# Substitutions in a nanobody designed against a CdiI immunity protein

The target was a CdiI immunity protein domain-containing protein from Acidobacteriota, possibly one domain of a longer chain.

Target sequence: MTDQQIADYLRSNGYPEHLVRAGRAGLIDHWRRFVEQVERGYKFGLEDYRNDLDLRGILAMLEIDDAVQDLDRRFEALLTNRTTRVWETSAGDPFWDFGYPENAGLQLLEDIRNEGLIS

Starting nanobody (VHH) sequence: EVQLVESGGGLVQAGGSLRLSCAASGFTISSYYTTWYRQAPGKEREWVAAIDKTEDIYYADSVKGRFTISRDNSKNTVYLQMNSLKPEDTAVYYCNVFRFRYGGAGKQYWGQGTQVTVSS

This is the structural model for those sequences.
Amino acid sequence: MTDQQIADYLRSNGYPEHLVRAGRAGLIDHWRRFVEQVERGYKFGLEDYRNDLDLRGILAMLEIDDAVQDLDRRFEALLTNRTTRVWETSAGDPFWDFGYPENAGLQLLEDIRNEGLIS
Amino acid sequence: EVQLVESGGGLVQAGGSLRLSCAASGFTISSYYTTWYRQAPGKEREWVAAIDKTEDIYYADSVKGRFTISRDNSKNTVYLQMNSLKPEDTAVYYCNVFRFRYGGAGKQYWGQGTQVTVSS
């Protein structure tokens, strides 16, 4: 997709104006910051984690995958318990079905346990 | 029940200050991007300031240095401190919250708006 097509998609789908103006680069930056946060210790809960993964699905829909391959490899290396299904939506997104960050904070781990996803 | 309620608007003389509040109930505001917009009569809605869940902050050029956005998670509330107000700041101010959502429009809520009037 062109930069104009991405901006049109973001605007028509009600994205915050600062994200619309930042466009492709802003979305990539948000994914990078998420990966860096996971590296340092993810401090949010399961609902927030699932929502952060939705961004990666949006990048795929906008055809930005090639620009984030290195970030994807960094994120994938941080996941553990790859047999645990964490996300509840349809298959077809490589990041949101299975596993969770090894360096997860207490809130994410408690939420995963409370849903019975690990013991 | 989900609600997003703005307050703190009013009439103020140029050079004055106001603090707007955006209070959330039924959801956790810190999990969303919060954006203040404003709309004057006969004009398009414009964004003013935004704060995300990691507390990165963004301002429109027209308000930078005069307005400050902040969040108090214990009160589930986002604030907009408006200093050095000008007549051109007169508008209805709206609070919006947003989260990414795969496969469509993001999840978002709007408040009803609060009127700010700056007299010369």

Residues are numbered sequentially along each chain, without an antibody numbering scheme. The site on the target combined a loop (G14, Y15, P16), hydrophobic helix residues (L19, L55, I58) and polar or charged groups, including H18, H30, R33 and D48. The nanobody's CDR3 lay across the loop and the hydrophobic residues. Its CDR1 reached target H30 and D48, while CDR2 and the framework met the region around target H18, R33 and F44.

All structures, and all judgements of whether binding rose, fell or held steady, came from computation rather than measurement. Each variant was made from the best design so far, called the parent sequence, and compared with it. Substitutions always refer to the nanobody.

## F98A, F100L and Y102R

In summary, F98A/F100L/Y102R was a large predicted setback. In CDR3, F98 had covered target G14, Y15 and P16, whereas alanine only grazed P16. L100 stayed among hydrophobic residues but lost target L55 and the backbone hydrogen bond to N51, and R102 no longer packed against target D54. Removing three aromatic rings probably left the surface poorly filled, although their separate costs could not be distinguished.

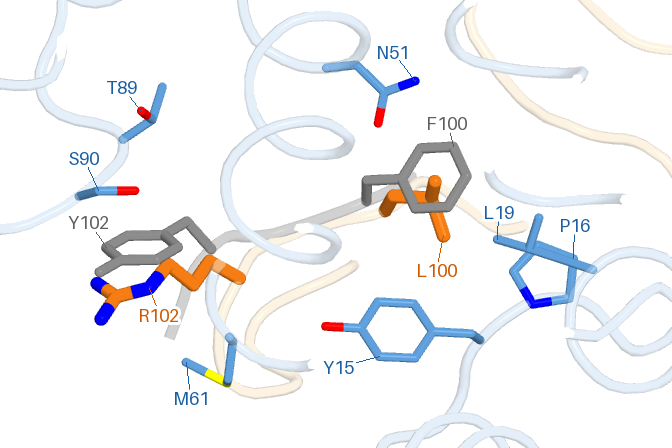
F100L and Y102R near target Y15, L19, N51 and M61, with old side chains in gray, new ones in orange and target residues in blue. Only one of the repeated predictions is pictured each time, with dashes for its possible hydrogen bonds; a bond that most other predictions lack is treated as absent in the text.

## S31A, Y33K and F100Q

With S31A, Y33K and F100Q, the nanobody was predicted to bind far more weakly than the parent sequence. No reliable docking emerged, so the new contacts were unknown. The substitutions removed the hydroxyl that bonded to target D48, the CDR1 ring against target L19 and H30, and the CDR3 ring among target Y15, L19, L55 and I58. Polar glutamine would be expected to suit that last, oily environment poorly.

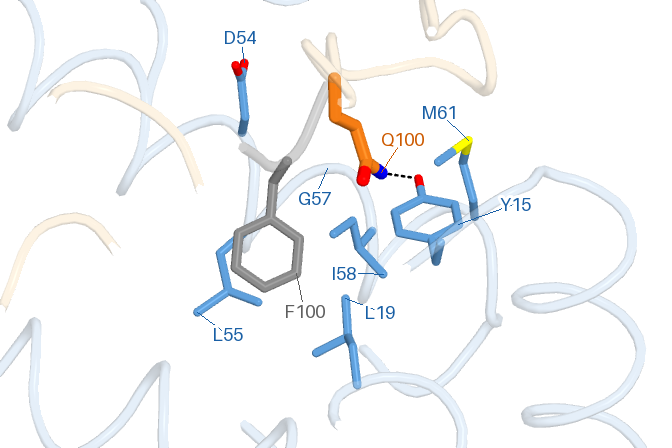
F100Q with target Y15, L19, L55 and I58.

## S31T, D56R and Y102I

Variant S31T/D56R/Y102I behaved in the model as a compromised binder. T31 touched target D48 without the former hydrogen bond, and I102 no longer reached target M61. In CDR2, D56 had formed a salt bridge with target R33. Arginine paired with target D29 instead, but brought positive charge close to R32 and R33, and this repulsion may have contributed.

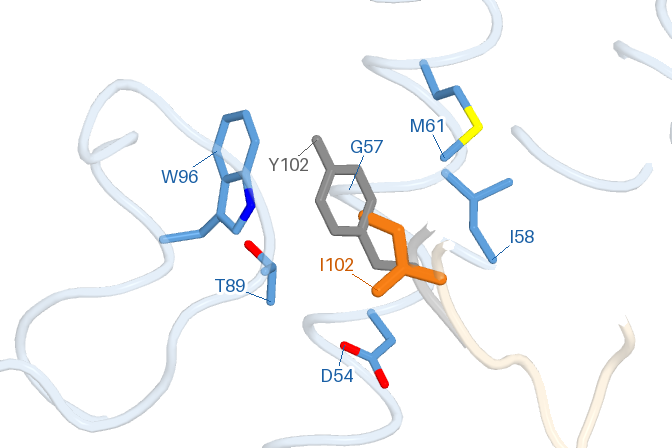
Y102I with target D54, G57, I58 and M61.

## A50P and F98L

Under A50P and F98L, the predicted interaction was strongly disfavoured. A50, in CDR2, had rested against target H18, but proline made no lasting contact, and L98 lost target G14. The nanobody shifted, giving up hydrogen bonds to target E17, H30 and D48. Proline may have distorted its strand, or leucine may have covered the target loop less well than a flat ring.

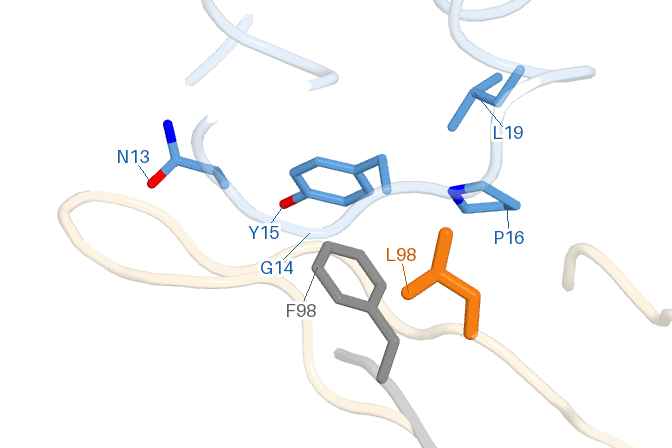
F98L with target G14, Y15 and P16.

## T54Y and Q108N

The predicted result for T54Y/Q108N was an improvement. In CDR2, T54 had touched target F44. The larger tyrosine packed against target R33 and F34, and a backbone hydrogen bond linked it to R33. In CDR3, Q108 had only brushed the target, whereas the shorter asparagine bonded to the backbone of G14. Either the added packing or the new bonds could explain the gain. Both substitutions entered the parent sequence.

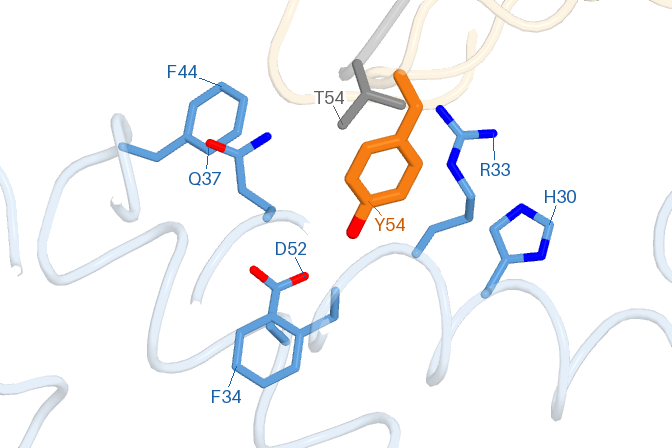
T54Y with target R33, F34 and F44.

## T35W, Y54W and A105T

The T35W/Y54W/A105T nanobody was expected to bind much more weakly than its parent. W35 gained packing and a hydrogen bond at target H18, and W54 extended to target Q37. However, T105 lost alanine's close fit and backbone hydrogen bond at target N13, and nanobody S31, W47 and A50 also lost contacts. The added bulk seemed to win local contacts at the expense of the wider fit.

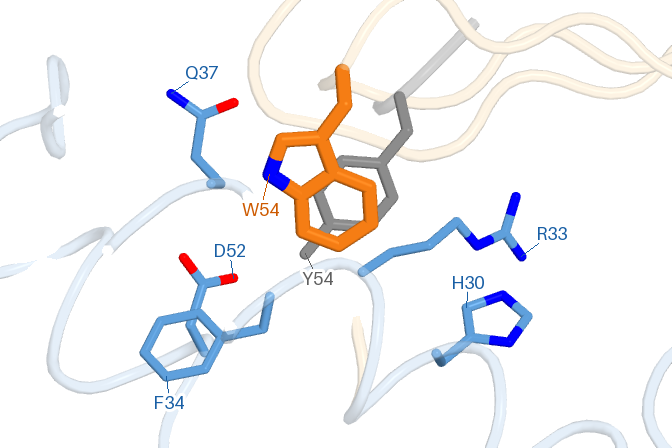
Y54W with target R33, F34 and Q37.

## D56M, Y58N and F98S

Variant D56M/Y58N/F98S was modelled as a severely compromised binder, with no dependable placement on the target. It lacked the charge that had paired with target R33 and the rings that had covered H18 and the G14–P16 loop. Small polar side chains were plausibly poor replacements for those rings, but no single substitution could be blamed.

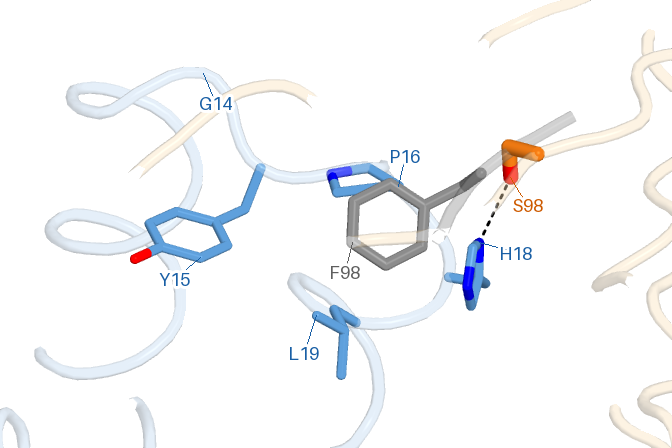
F98S with target G14, Y15, P16 and H18.

## D56N and F98L

With D56N and F98L, interaction with the target was predicted to be heavily disfavoured. N56 replaced the salt bridge to target R33 with a neutral hydrogen bond. L98 again lost target G14, and framework Y37 again lost its bond to the backbone of target E17. The recurrence with a different accompanying substitution cast suspicion on F98L, without isolating it.

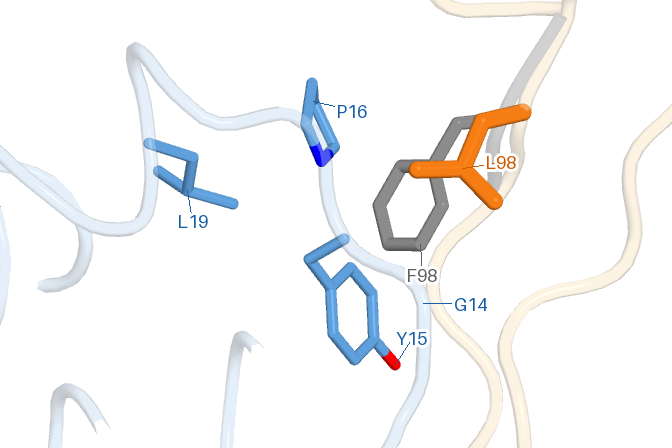
F98L with target G14, Y15, P16 and L19.

## Y54F and F100L

The computed verdict on Y54F/F100L was a major setback. F54 kept the tyrosine's contacts and added target Q37. L100 kept the backbone hydrogen bond to target N51 and touched D54, but no longer reached L19 or I58. The contacts pointed towards underfilling at position 100, although loss of the hydroxyl at 54 could also have mattered.

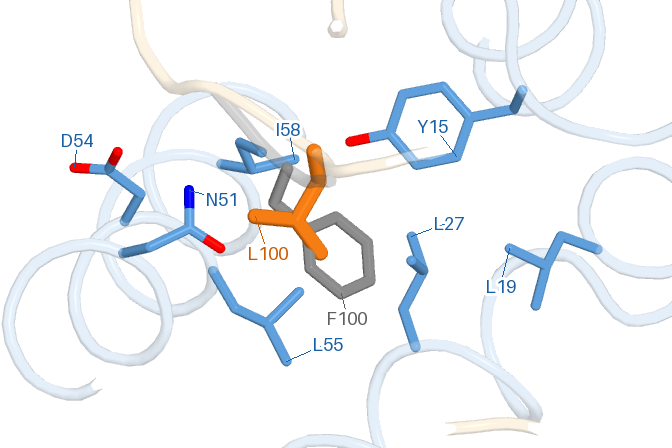
F100L with target Y15, L19, L55 and I58.

## D56A and Y58F

Carrying D56A and Y58F, the nanobody was predicted to bind more strongly than the parent sequence. D56 had paired with target R33 but had also lain near the like-charged D29. Alanine gave up both interactions and simply packed against R33. F58 preserved the ring contact with target H18, and nanobody D52 gained a hydrogen bond to target H30.

The salt bridge was therefore dispensable in this combination, perhaps because repulsion had offset it. Charge removal was not a sufficient explanation, since the variants with methionine or asparagine here had fared badly, albeit alongside F98 substitutions. D56A and Y58F were both carried forward.

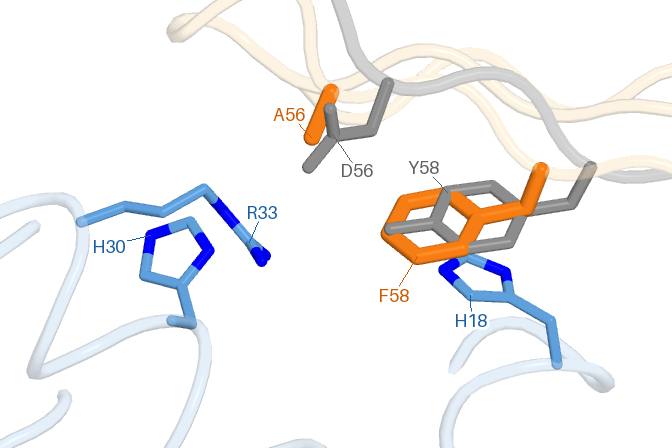
D56A and Y58F with target H18, H30 and R33.

## S31V and F100Y

Variant S31V/F100Y behaved computationally as the equal of its parent. V31 traded the hydrogen bond to target D48 for packing on F44 and D48. Y100 kept most of the phenylalanine's contacts, apart from target L19, and bonded to target H30 as nanobody D52 lost its own bond there. An aromatic ring thus appeared to preserve the fit. The parent sequence was retained.

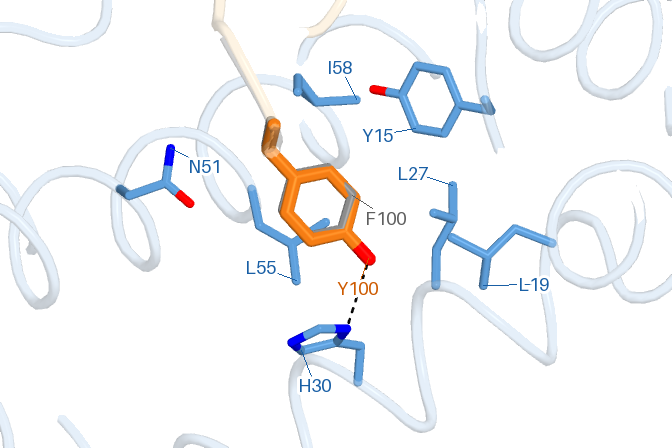
F100Y with target Y15, L19, H30 and I58.

## F98I and Y102L

Under F98I and Y102L, the modelled interaction was disfavoured. I98 still touched target G14, Y15 and P16, but L102 lost target S90, and nanobody N108 lost its bond to G14. These modest changes did not fully explain the decline. Branched side chains may have met the same residues less closely than the rings had.

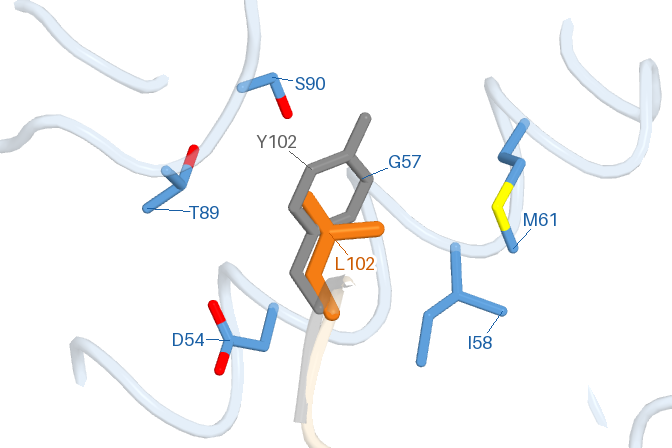
Y102L with target D54, G57, I58, T89 and S90.

## S31P and G106Q

Taken together, S31P and G106Q were a predicted setback. Proline could not maintain the hydrogen bond to target D48. In CDR3, G106 had formed a backbone-to-backbone hydrogen bond with target N13; glutamine made only glancing contacts, and neighbouring A105 also lost its hold on N13. Glycine probably allowed a close approach or a backbone conformation that glutamine did not.

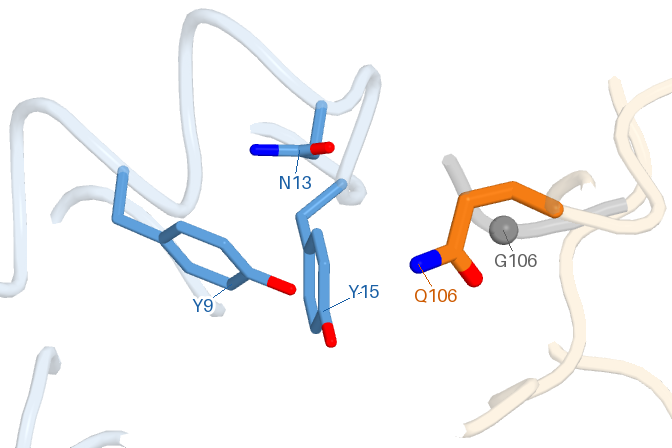
G106Q with target Y9, N13 and Y15.

## S31G and N108Y

The S31G/N108Y nanobody was predicted to bind about as strongly as the parent sequence, which stayed in place. G31 lost the hydrogen bond to target D48, and Y108 replaced the bond to the backbone of target G14 with packing. Neither bond appeared essential, although opposing effects could have cancelled.

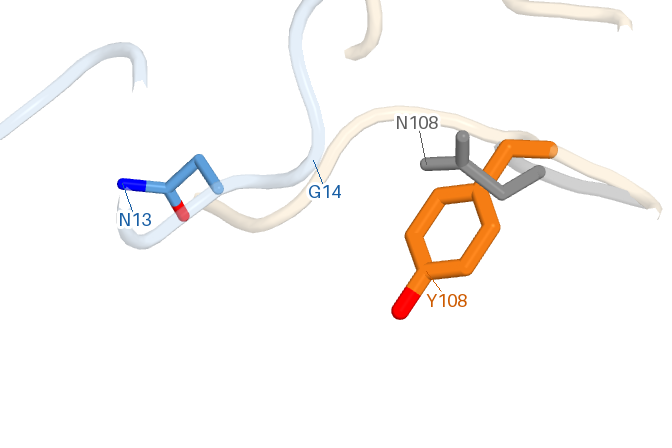
N108Y with target N13 and G14.

## S30K, Y33I and I57L

Variant S30K/Y33I/I57L emerged as an improved binder in the prediction. In CDR1, S30 had made no persistent contact, whereas lysine packed against target F44, presumably through its hydrocarbon stem. I33 kept target P16 and H30 but surrendered the tyrosine's packing on H18 and L19 and its hydrogen bonds to H30 and R33. Position 57, in CDR2, stayed clear of the target.

The contacts alone did not account for the gain, though a smaller residue at 33 may have eased crowding. All three substitutions joined the parent sequence.

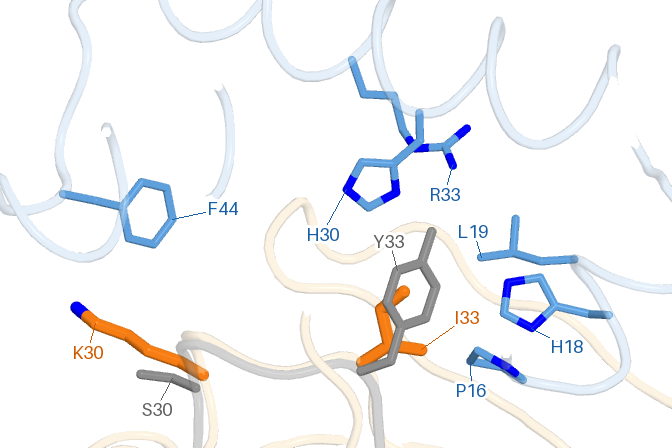
S30K and Y33I with target P16, H18, H30 and F44.

## K53S and F100T

With K53S and F100T, the computed interaction was sharply disfavoured. In CDR2, K53 had packed on target F44 and formed salt bridges with target D48 and D52; serine was too short and lacked the charge. T100 retained target Y15 and a hydrogen bond to N51, but lost L19, H30, L55 and I58. Both electrostatic pairing and hydrophobic burial had diminished, and either could have been costly.

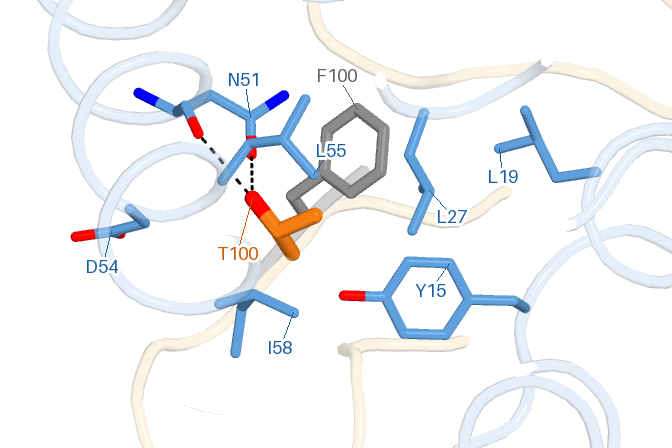
F100T with target Y15, L19, N51, L55 and I58.

## S31H, R99N and Y102M

The prediction for S31H/R99N/Y102M was a setback. H31 kept a hydrogen bond to target D48 and added packing on F44. In CDR3, however, N99 lost arginine's salt bridges to target E47 and D48, while M102 lost target T89 and S90 despite a new backbone hydrogen bond to D54. Reduced charge pairing and coverage were the likely causes.

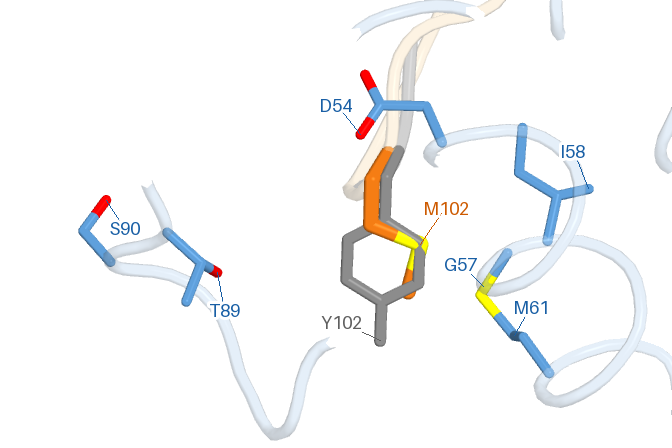
Y102M with target D54, G57, I58, T89 and S90.

## The final design

The best design carried S30K, Y33I, T54Y, D56A, I57L, Y58F and Q108N. It was predicted to bind far better than the starting nanobody, and its interface was modelled with confidence.

Final nanobody sequence: EVQLVESGGGLVQAGGSLRLSCAASGFTIKSYITTWYRQAPGKEREWVAAIDKYEALFYADSVKGRFTISRDNSKNTVYLQMNSLKPEDTAVYYCNVFRFRYGGAGKNYWGQGTQVTVSS

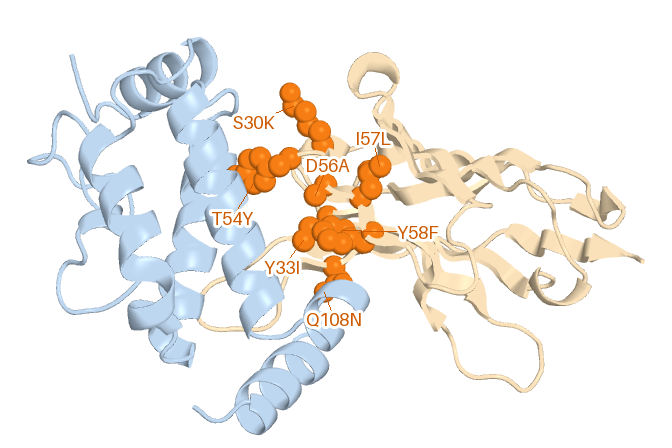
The final complex, with the target in pale blue, the nanobody in pale orange and side chains that differ from the start as orange spheres.

## What the target wants from a binder

Because substitutions were always combined, preferences at individual positions remained inferences. The predictions favoured an aromatic core in CDR3: F98 over target G14–P16, phenylalanine or tyrosine at 100 among target Y15, L55 and I58, and Y102 along target D54–I58 and T89–S90. Every variant with a non-aromatic residue at one of these positions fared worse.

Around this core, they favoured positive K53 and R99 facing target E47, D48 and D52, and small A105 and G106 against target N13. The better designs also had tyrosine at 54 against target R33 and F34, alanine at 56 beside R33, a ring at 58 on H18, and lysine at 30 with isoleucine at 33. Positions 31 and 108 allowed some variation.

The predictions argued against removing the CDR3 rings or the two positive charges, placing arginine near target R32 and R33, introducing proline at 50, and adding bulk at 35, 105 or 106.